Nanobody variants against a Bacteroidota dinitrogenase iron-molybdenum cofactor biosynthesis domain-containing protein

The nanobody covers a largely helical patch, edged by loops, on a dinitrogenase iron-molybdenum cofactor biosynthesis domain-containing protein from Bacteroidota. Aliphatic and aromatic side chains lie there beside glutamates and polar amides. All structures and binding outcomes described here are computed predictions, and none comes from an experiment.

Target sequence: MKRKFAVPLENGVLCSHFGHCTQFAFIDTDGNTVLSETLATPPPHEPGILPLWLYGEQVTDIIAGGMGQHAQSILVQNGIKVHMGAPQKSAKALVEDCLNDILETGANQCDH

Starting nanobody: EVQLVESGGGLVQPGGSLRLSCAASGFTLSPGDFIGWVRRAPGKGEELVARILFYYGGTYYADSVKGRFTISADISKNTAYLQMNSLRVEDTAVYYCARLIPGYLPGDTFDIWGQGTLVTVSS

Modelled complex:
């Protein structure tokens, strides 16, 4: 099963605020195998644009520490699985944790 | 009247290039709009060839055209383009541009379609 993970990054680890990160990692996988990792600069911060950009990039999964409800709603409505409340680890480590069903998730860190 | 207008199709030899244009008329494309190119060839279904979030990138390419085709946008001209290089006989099709509505899984939904432009690749 092919998946494309998006992981917002700040200084090489998961950014705590989805909409304020400086980079995204895109990680392509097939089953439990990581195929590639690329870095991308996200579009300017505007309401609703970042989730649409992720959809346009064919993202299937996002791993986030925290995310606003509007962005989360757009992602879910477009079939993107959201893994919320993840720890501040590298993108590859988070994806590998997810593929092995051991990714820690929790409360949306933007909800207070 | 709201419409998308394609141009740039024609007859070209294998290995040649064409640039298709898709101009929006009667409305202005917005930051949340996607433009896609869909092709239909005889005996084959529709294939989404390329797609772009008009203002910000976020491009998709079908595996059949990766590395040969480039989708782009000129916001000031309200126009999207498909640069088609290294054309093959298999690329022969009617090419439609369309505005995409992001859909519930699976698949994409288009709400405004162009009339189509024929691309013929033959020696």
């Amino acid at each position: 099963m092919k998946r494309k993970f998006a992981v917002p990054l700040e200084n090489g680890v998961l950014c705590s605020h989805f909409g304020h990160c400086t980079q995204f990692a895109f990680i392509d996988t097939d089953g439990n195998t990581v195929l590639s990792e690329t870095l991308a600069t996200p579009p300017p911060h505007e309401p609703g644009i970042l989730p649409l950009w992720l959809y346009g990039e064919q993202v299937t999964d996002i791993i986030a520490g925290g995310m606003g409800q509007h962005a989360q709603s757009i992602l879910v409505q477009n079939g993107i699985k959201v893994h919320m409340g993840a720890p501040q680890k590298s993108a590859k480590a988070l994806v590998e944790d997810c593929l092995n069903d051991i990714l820690e998730t929790g409360a949306n860190q933007c909800d207070h | 009247e709201v419409q998308l207008v394609e141009s740039g199709g024609g007859l070209v030899q294998p290995g040649g290039s064409l640039r298709l244009s898709c101009a929006a008329s009667g409305f202005t494309l917005s930051p949340g709009d996607f433009i896609g190119w869909v092709r239909r060839a005889p005996g084959k279904g529709e294939e989404l060839v390329a797609r772009i979030l008009f203002y910000y990138g976020g491009t998709y390419y079908a595996d059949s055209v990766k590395g040969r085709f480039t989708i782009s946008a000129d916001i000031s001209k309200n126009t999207a383009y498909l640069q088609m290089n290294s054309l093959r006989v298999e690329d022969t099709a009617v090419y439609y541009c369309a505005r995409l509505i992001p859909g519930y899984l699976p698949g994409d939904t288009f709400d405004i379609w162009g009339q189509g432009t024929l691309v013929t690749v033959s020696s």

Numbering runs sequentially along each chain, without an antibody scheme, and all mutations are in the binder. At the start, binder Phe34 (CDR1) and Pro102 (CDR3) lie against target Leu52 and Tyr55. That tyrosine also meets binder Arg51 (CDR2) and hydrogen-bonds to binder Asp108 (CDR3). Elsewhere in CDR2, Leu53 rests on target Trp53, Tyr56 on target Pro43, Pro44 and Ile49, and Tyr60 on target Gln58.

Round 1. G58S+G103I is predicted to boost binding greatly over the start. Both glycines only graze the target. Ser58 in CDR2 now hydrogen-bonds with target Gly56 and Glu57, while Ile103 in CDR3 lies against target Leu52 and Ile74 and bonds through its backbone to target Gln77. The backbone of binder Pro102 gains a bond to target Asn78. Filling two sparse spots probably helps, though their shares cannot be separated. This variant becomes the best design so far.

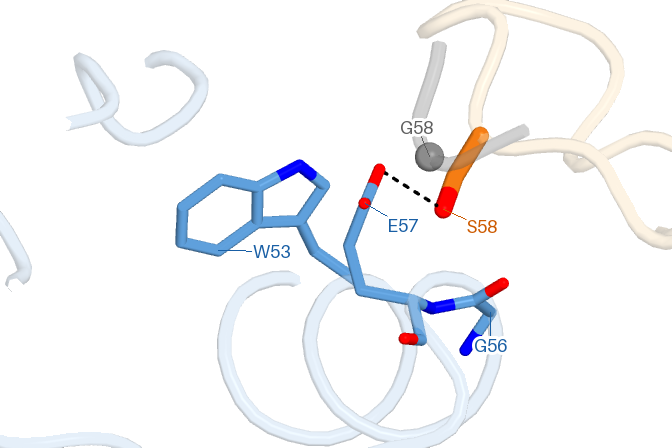
G58S beside target Trp53, Gly56 and Glu57, with the old side chain gray, the new one orange and target residues blue. In every panel, a dashed line is a polar contact in that particular model; the description keeps to bonds found in a majority of the models.

Round 2. With R51V+D108F, the nanobody is far less likely to bind, by the model, and the pair is dropped. Arg51 and Asp108 both engage target Tyr55 beforehand, whereas the variant cannot be placed reliably. Valine lacks arginine's reach and phenylalanine cannot make aspartate's hydrogen bond, so either could be responsible.

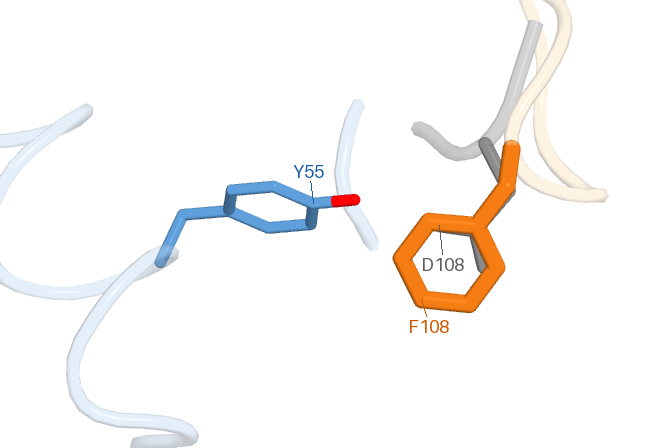
D108F near target Tyr55, with the variant overlaid on the earlier pose.

Round 3. R51L+Y56W is far inferior by the score. It alters two CDR2 contacts, Arg51 with target Tyr55 and Tyr56 with target Pro43, Pro44 and Ile49, and no dependable complex results. Tryptophan may be too bulky beside the prolines, or losing the arginine may be enough.

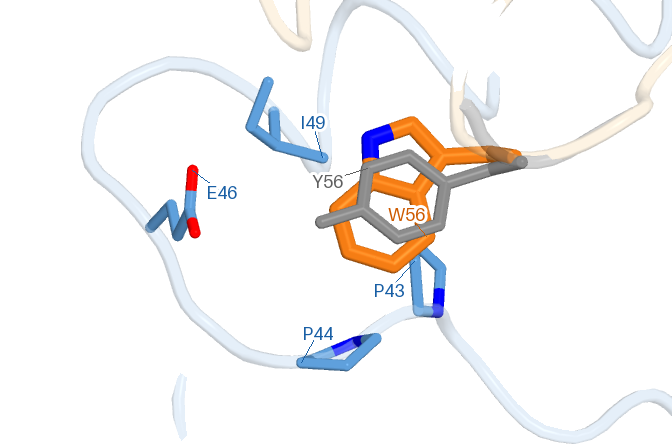
Y56W superimposed on the earlier pose, beside target Pro43, Pro44, Glu46 and Ile49.

Round 4. Y104P+P106G is predicted to diminish binding sharply. Tyr104 has no consistent partner, and its replacement only brushes target Gln77, while Gly106 gives up the contact Pro106 makes with that glutamine. Binder Ser58 gains a bond to the backbone of target Trp53, but binder Ile103 leaves target Leu52 and binder Pro102 loses its bond to target Asn78. Relocating a rigid proline plausibly reshapes CDR3.

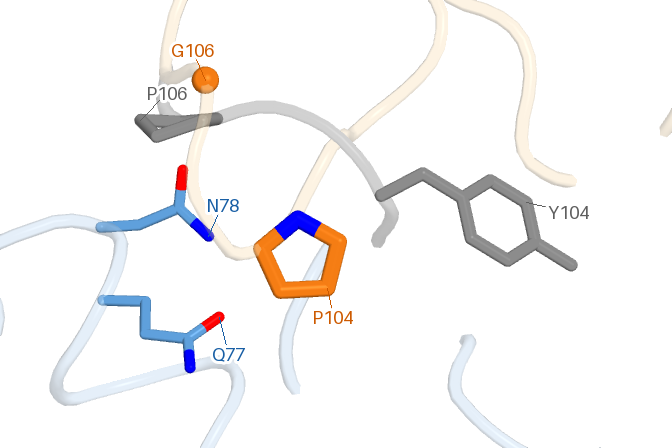
Y104P+P106G with target Gln77 and Asn78.

Round 5. R51Y+L53V makes binding much less likely, by the model. The original residues rest on target Tyr55 and Trp53, respectively, and the variant has no trustworthy placement. A rigid ring may fit poorly where the flexible arginine lies, and the shorter valine may not reach the tryptophan.

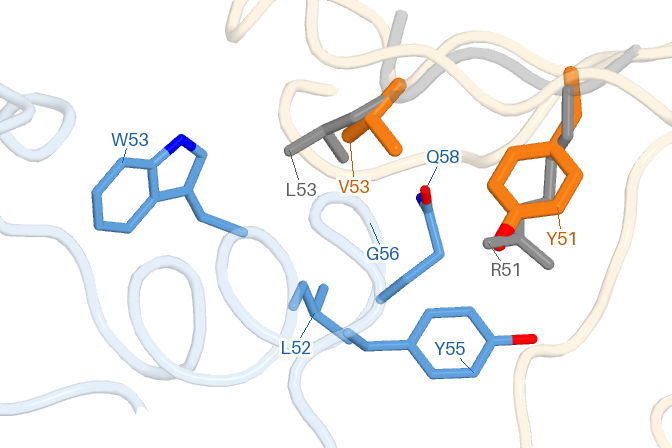
R51Y+L53V laid onto the earlier pose, with target Leu52, Trp53, Tyr55, Gly56 and Gln58.

Round 6. By the score, I103G+L105G is inferior to the best design so far, still that of round 1. Gly103 makes a backbone bond to target Asn78 but surrenders isoleucine's contacts with target Leu52, Ile74 and Gln77, and binder Pro102 loses its own bond to that asparagine. Position 105 makes little contact as either residue, which suggests that the lost nonpolar packing at 103 is the main cost.

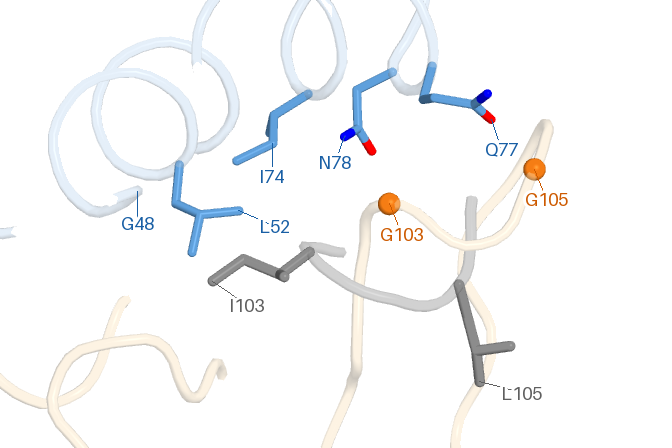
I103G+L105G among target Gly48, Leu52, Ile74, Gln77 and Asn78.

Round 7. G32K+S58A is superior by the score, and both mutations are carried forward. Gly32 in CDR1 hardly reaches target Ile49 and Leu52, whereas Lys32 leans on the leucine, presumably through its hydrocarbon stem. Ala58 stays against target Gly56 and Glu57 without serine's hydrogen bonds. Those bonds may be worth little, since they compete with water, or a gain at 32 may outweigh their loss.

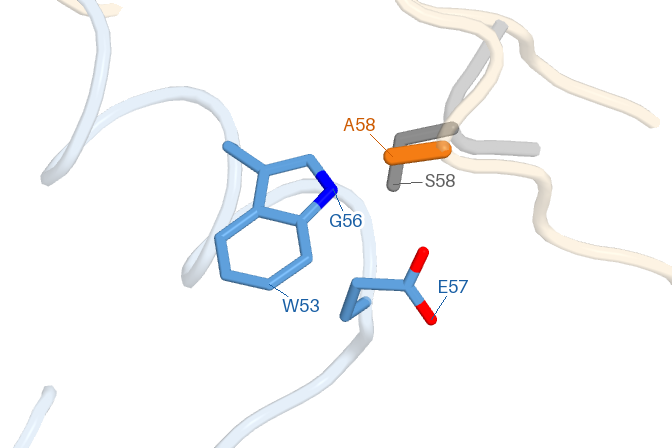
S58A next to target Trp53, Gly56 and Glu57.

Round 8. Predicted binding falls steeply with L53Y+I103T. Beforehand, Leu53 meets target Trp53 and Ile103 spans target Leu52 and Ile74; afterwards, the arrangement is too uncertain to read. Each mutation brings a hydroxyl to a nonpolar contact and changes side-chain size, either of which could spoil the fit.

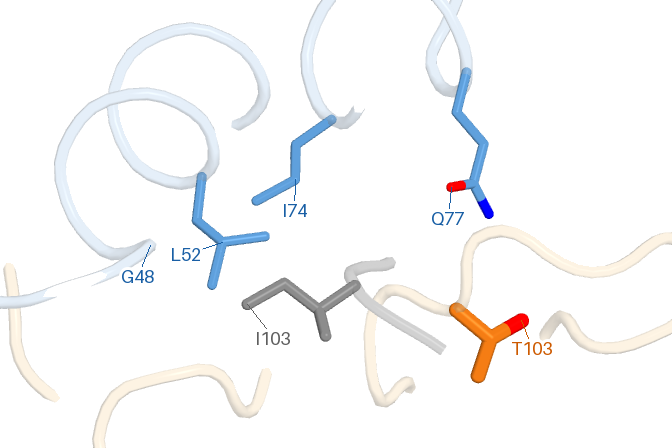
I103T overlaid on the earlier pose, near target Gly48, Leu52, Ile74 and Gln77.

Round 9. The K32F+D108N variant is more likely to bind, by the model, and becomes the best design so far. Phe32 keeps lysine's contact with target Leu52 and adds target Ile49, a natural setting for a hydrophobic ring. Asn108 loses aspartate's hydrogen bonds to target Tyr55, while binder Pro102 gains a backbone bond to target Gln77. Wider nonpolar coverage is a plausible explanation, but neither mutation is tested alone.

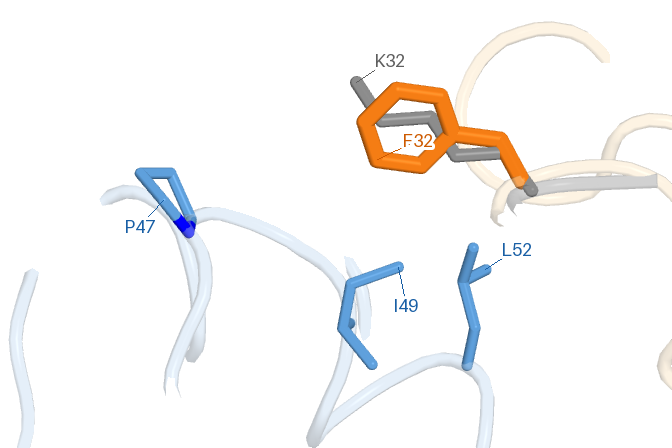
K32F with target Pro47, Ile49 and Leu52.

Round 10. F34Y+R51W proves far inferior by the score. Phe34 sits against target Leu52, Tyr55 and Gly56, and Arg51 by now both touches and hydrogen-bonds to the same tyrosine. The variant yields no credible docking, perhaps because an added hydroxyl and a broad indole crowd this shared area.

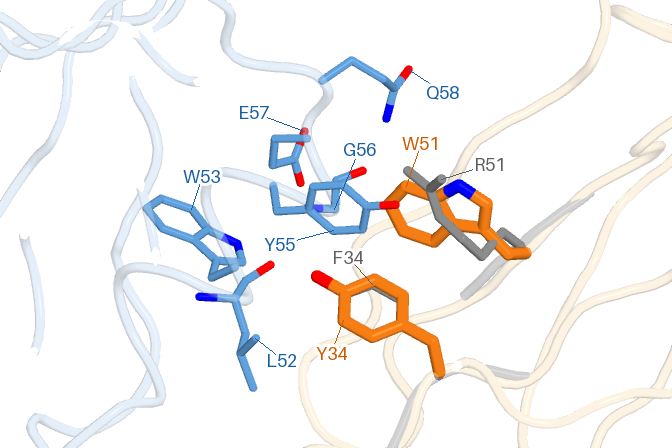
F34Y+R51W set on the earlier pose, with target Leu52, Trp53 and Tyr55 through Gln58.

Round 11. L53F+L100Y is predicted to diminish binding. Phe53 retains leucine's contacts with target Leu52 and Trp53 and also reaches target Ile49, while position 100 in CDR3 only skims target Tyr55 either way. Binder Pro102 loses its bond to target Gln77. The added bulk may nudge CDR3, but the contacts do not clearly explain the result.

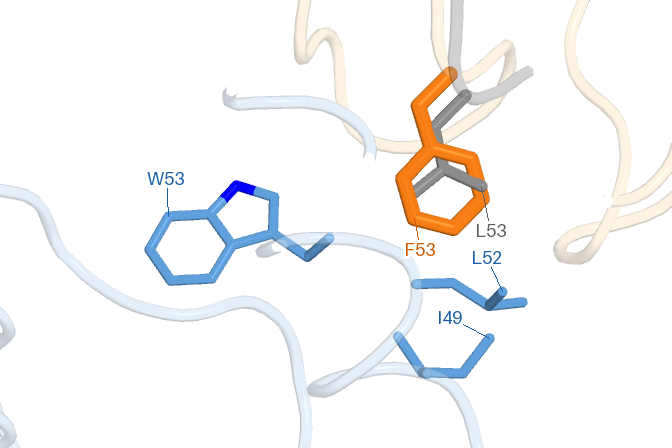
L53F beside target Ile49, Leu52 and Trp53.

Round 12. A58S+I103G leaves the nanobody much less likely to bind, by the model. Ser58 recovers a hydrogen bond to target Glu57, but Gly103 scarcely meets target Leu52 and Ile74, and binder Pro102 loses its bonds to target Gln77 and Asn78. Together with round 6, this suggests that isoleucine both covers a hydrophobic patch and steadies the neighbouring backbone.

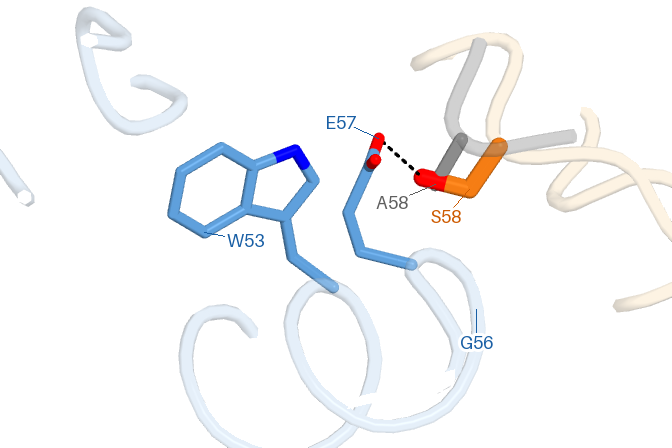
A58S with target Trp53, Gly56 and Glu57.

Round 13. A large drop in predicted binding follows R51H+I103Q. His51 loses arginine's hold on target Tyr55 and only grazes target Gln58. Gln103 leaves target Leu52 and Ile74 for a faint contact with target Asn78, and binder Pro102 again loses its backbone bonds. Histidine is probably too short for its site, and glutamine too polar.

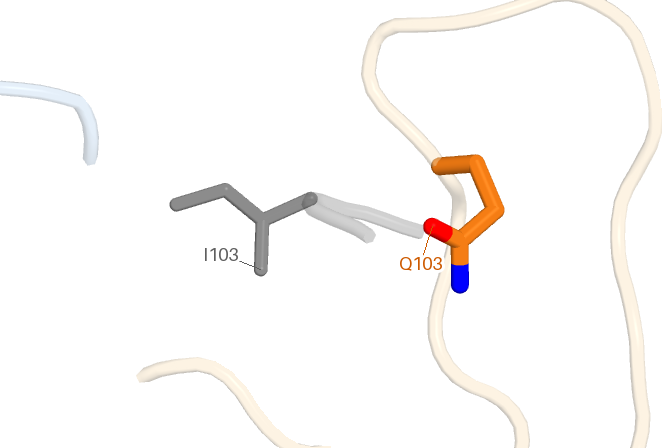
I103Q with the old binder laid onto the new pose, where no target residue is near enough to draw.

Round 14. Y104P+N108F is inferior by the score. Pro104, like the tyrosine it replaces, stays at the fringe near target Gln77. Phe108 presses against target Tyr55, which Asn108 only brushes, and the backbone of binder Gly107 bonds to it. However, binder Phe34 and Arg51 both lose that tyrosine, the arginine shifting to target Gly56. The new ring may displace more useful partners, although Pro104, also present in round 4, could carry its own cost.

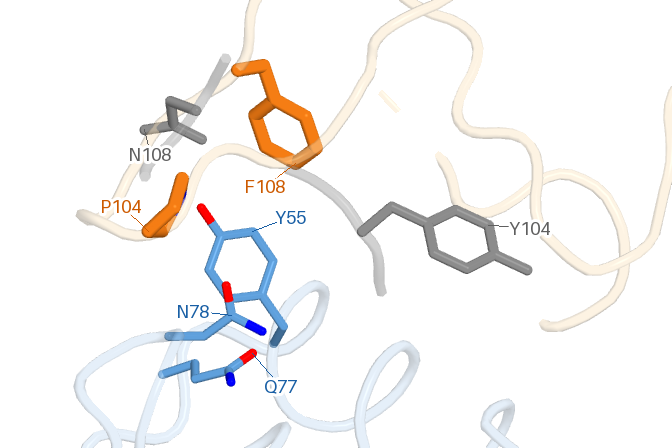
Y104P+N108F near target Tyr55, Gln77 and Asn78.

Round 15. F34Y+I103L is expected to diminish binding greatly. Phe34 and Ile103 both adjoin target Leu52, and without them the model settles on no reliable complex. Tyr34 also appears in round 10, which casts suspicion on its hydroxyl, though leucine's different branching may matter too.

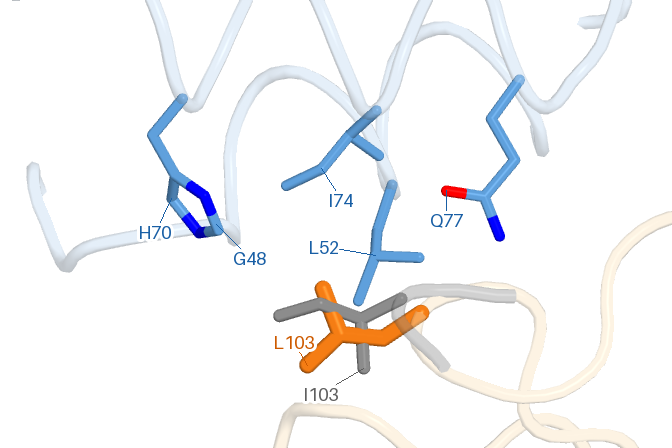
I103L among target Gly48, Leu52, His70, Ile74 and Gln77.

Round 16. By the model, R51L+L100F is far less likely to bind. Leucine cannot supply the hydrogen bond from Arg51 to target Tyr55, and Phe100 adds bulk where Leu100 only skims that ring. New contacts cannot be assigned with confidence, but the outcome matches every other variant lacking the arginine.

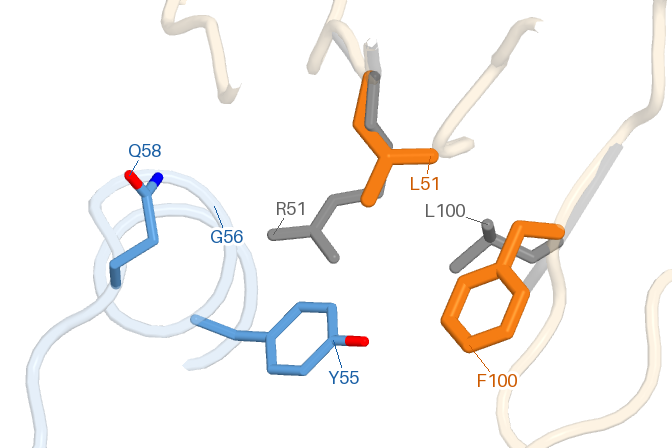
R51L+L100F superimposed on the earlier pose, beside target Tyr55, Gly56 and Gln58.

The best design overall is that of round 9, which differs from the start by G32F+G58A+G103I+D108N. It is far superior to the start by the score, and its interface is predicted with confidence.

Final nanobody: EVQLVESGGGLVQPGGSLRLSCAASGFTLSPFDFIGWVRRAPGKGEELVARILFYYGATYYADSVKGRFTISADISKNTAYLQMNSLRVEDTAVYYCARLIPIYLPGNTFDIWGQGTLVTVSS

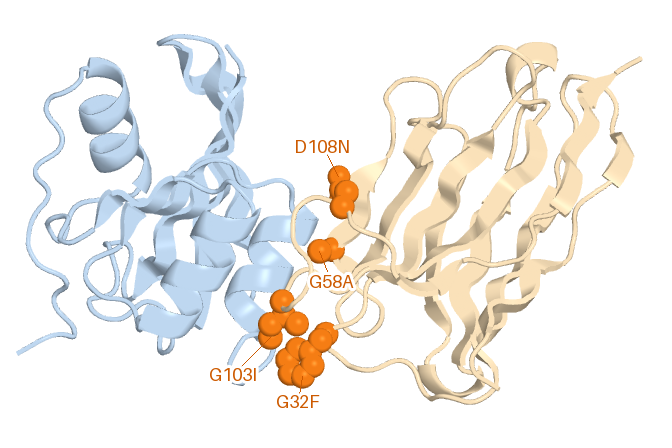
The whole final complex, with the target pale blue, the binder pale orange and side chains that differ from the start as orange spheres.

The predictions favor a binder that covers target Ile49, Leu52, Trp53 and Ile74 with well-fitted nonpolar side chains: phenylalanine at binder positions 32 and 34, leucine at 53 and isoleucine at 103. They favor the long, hydrogen-bonding Arg51 of the binder against target Tyr55, and a CDR3 shape that lets the Pro102 backbone bond to target Gln77 and Asn78. Binder Tyr56 and Tyr60 cover the flanking loops, a small alanine suffices at 58, and the hydrogen bonds at 108 appear dispensable. Because mutations come in pairs, these single-position preferences remain inferences. The predictions disfavor replacing binder Arg51, Leu53 or Ile103, adding a hydroxyl at 34, putting proline at 104, and gaining a new aromatic contact at the expense of established ones.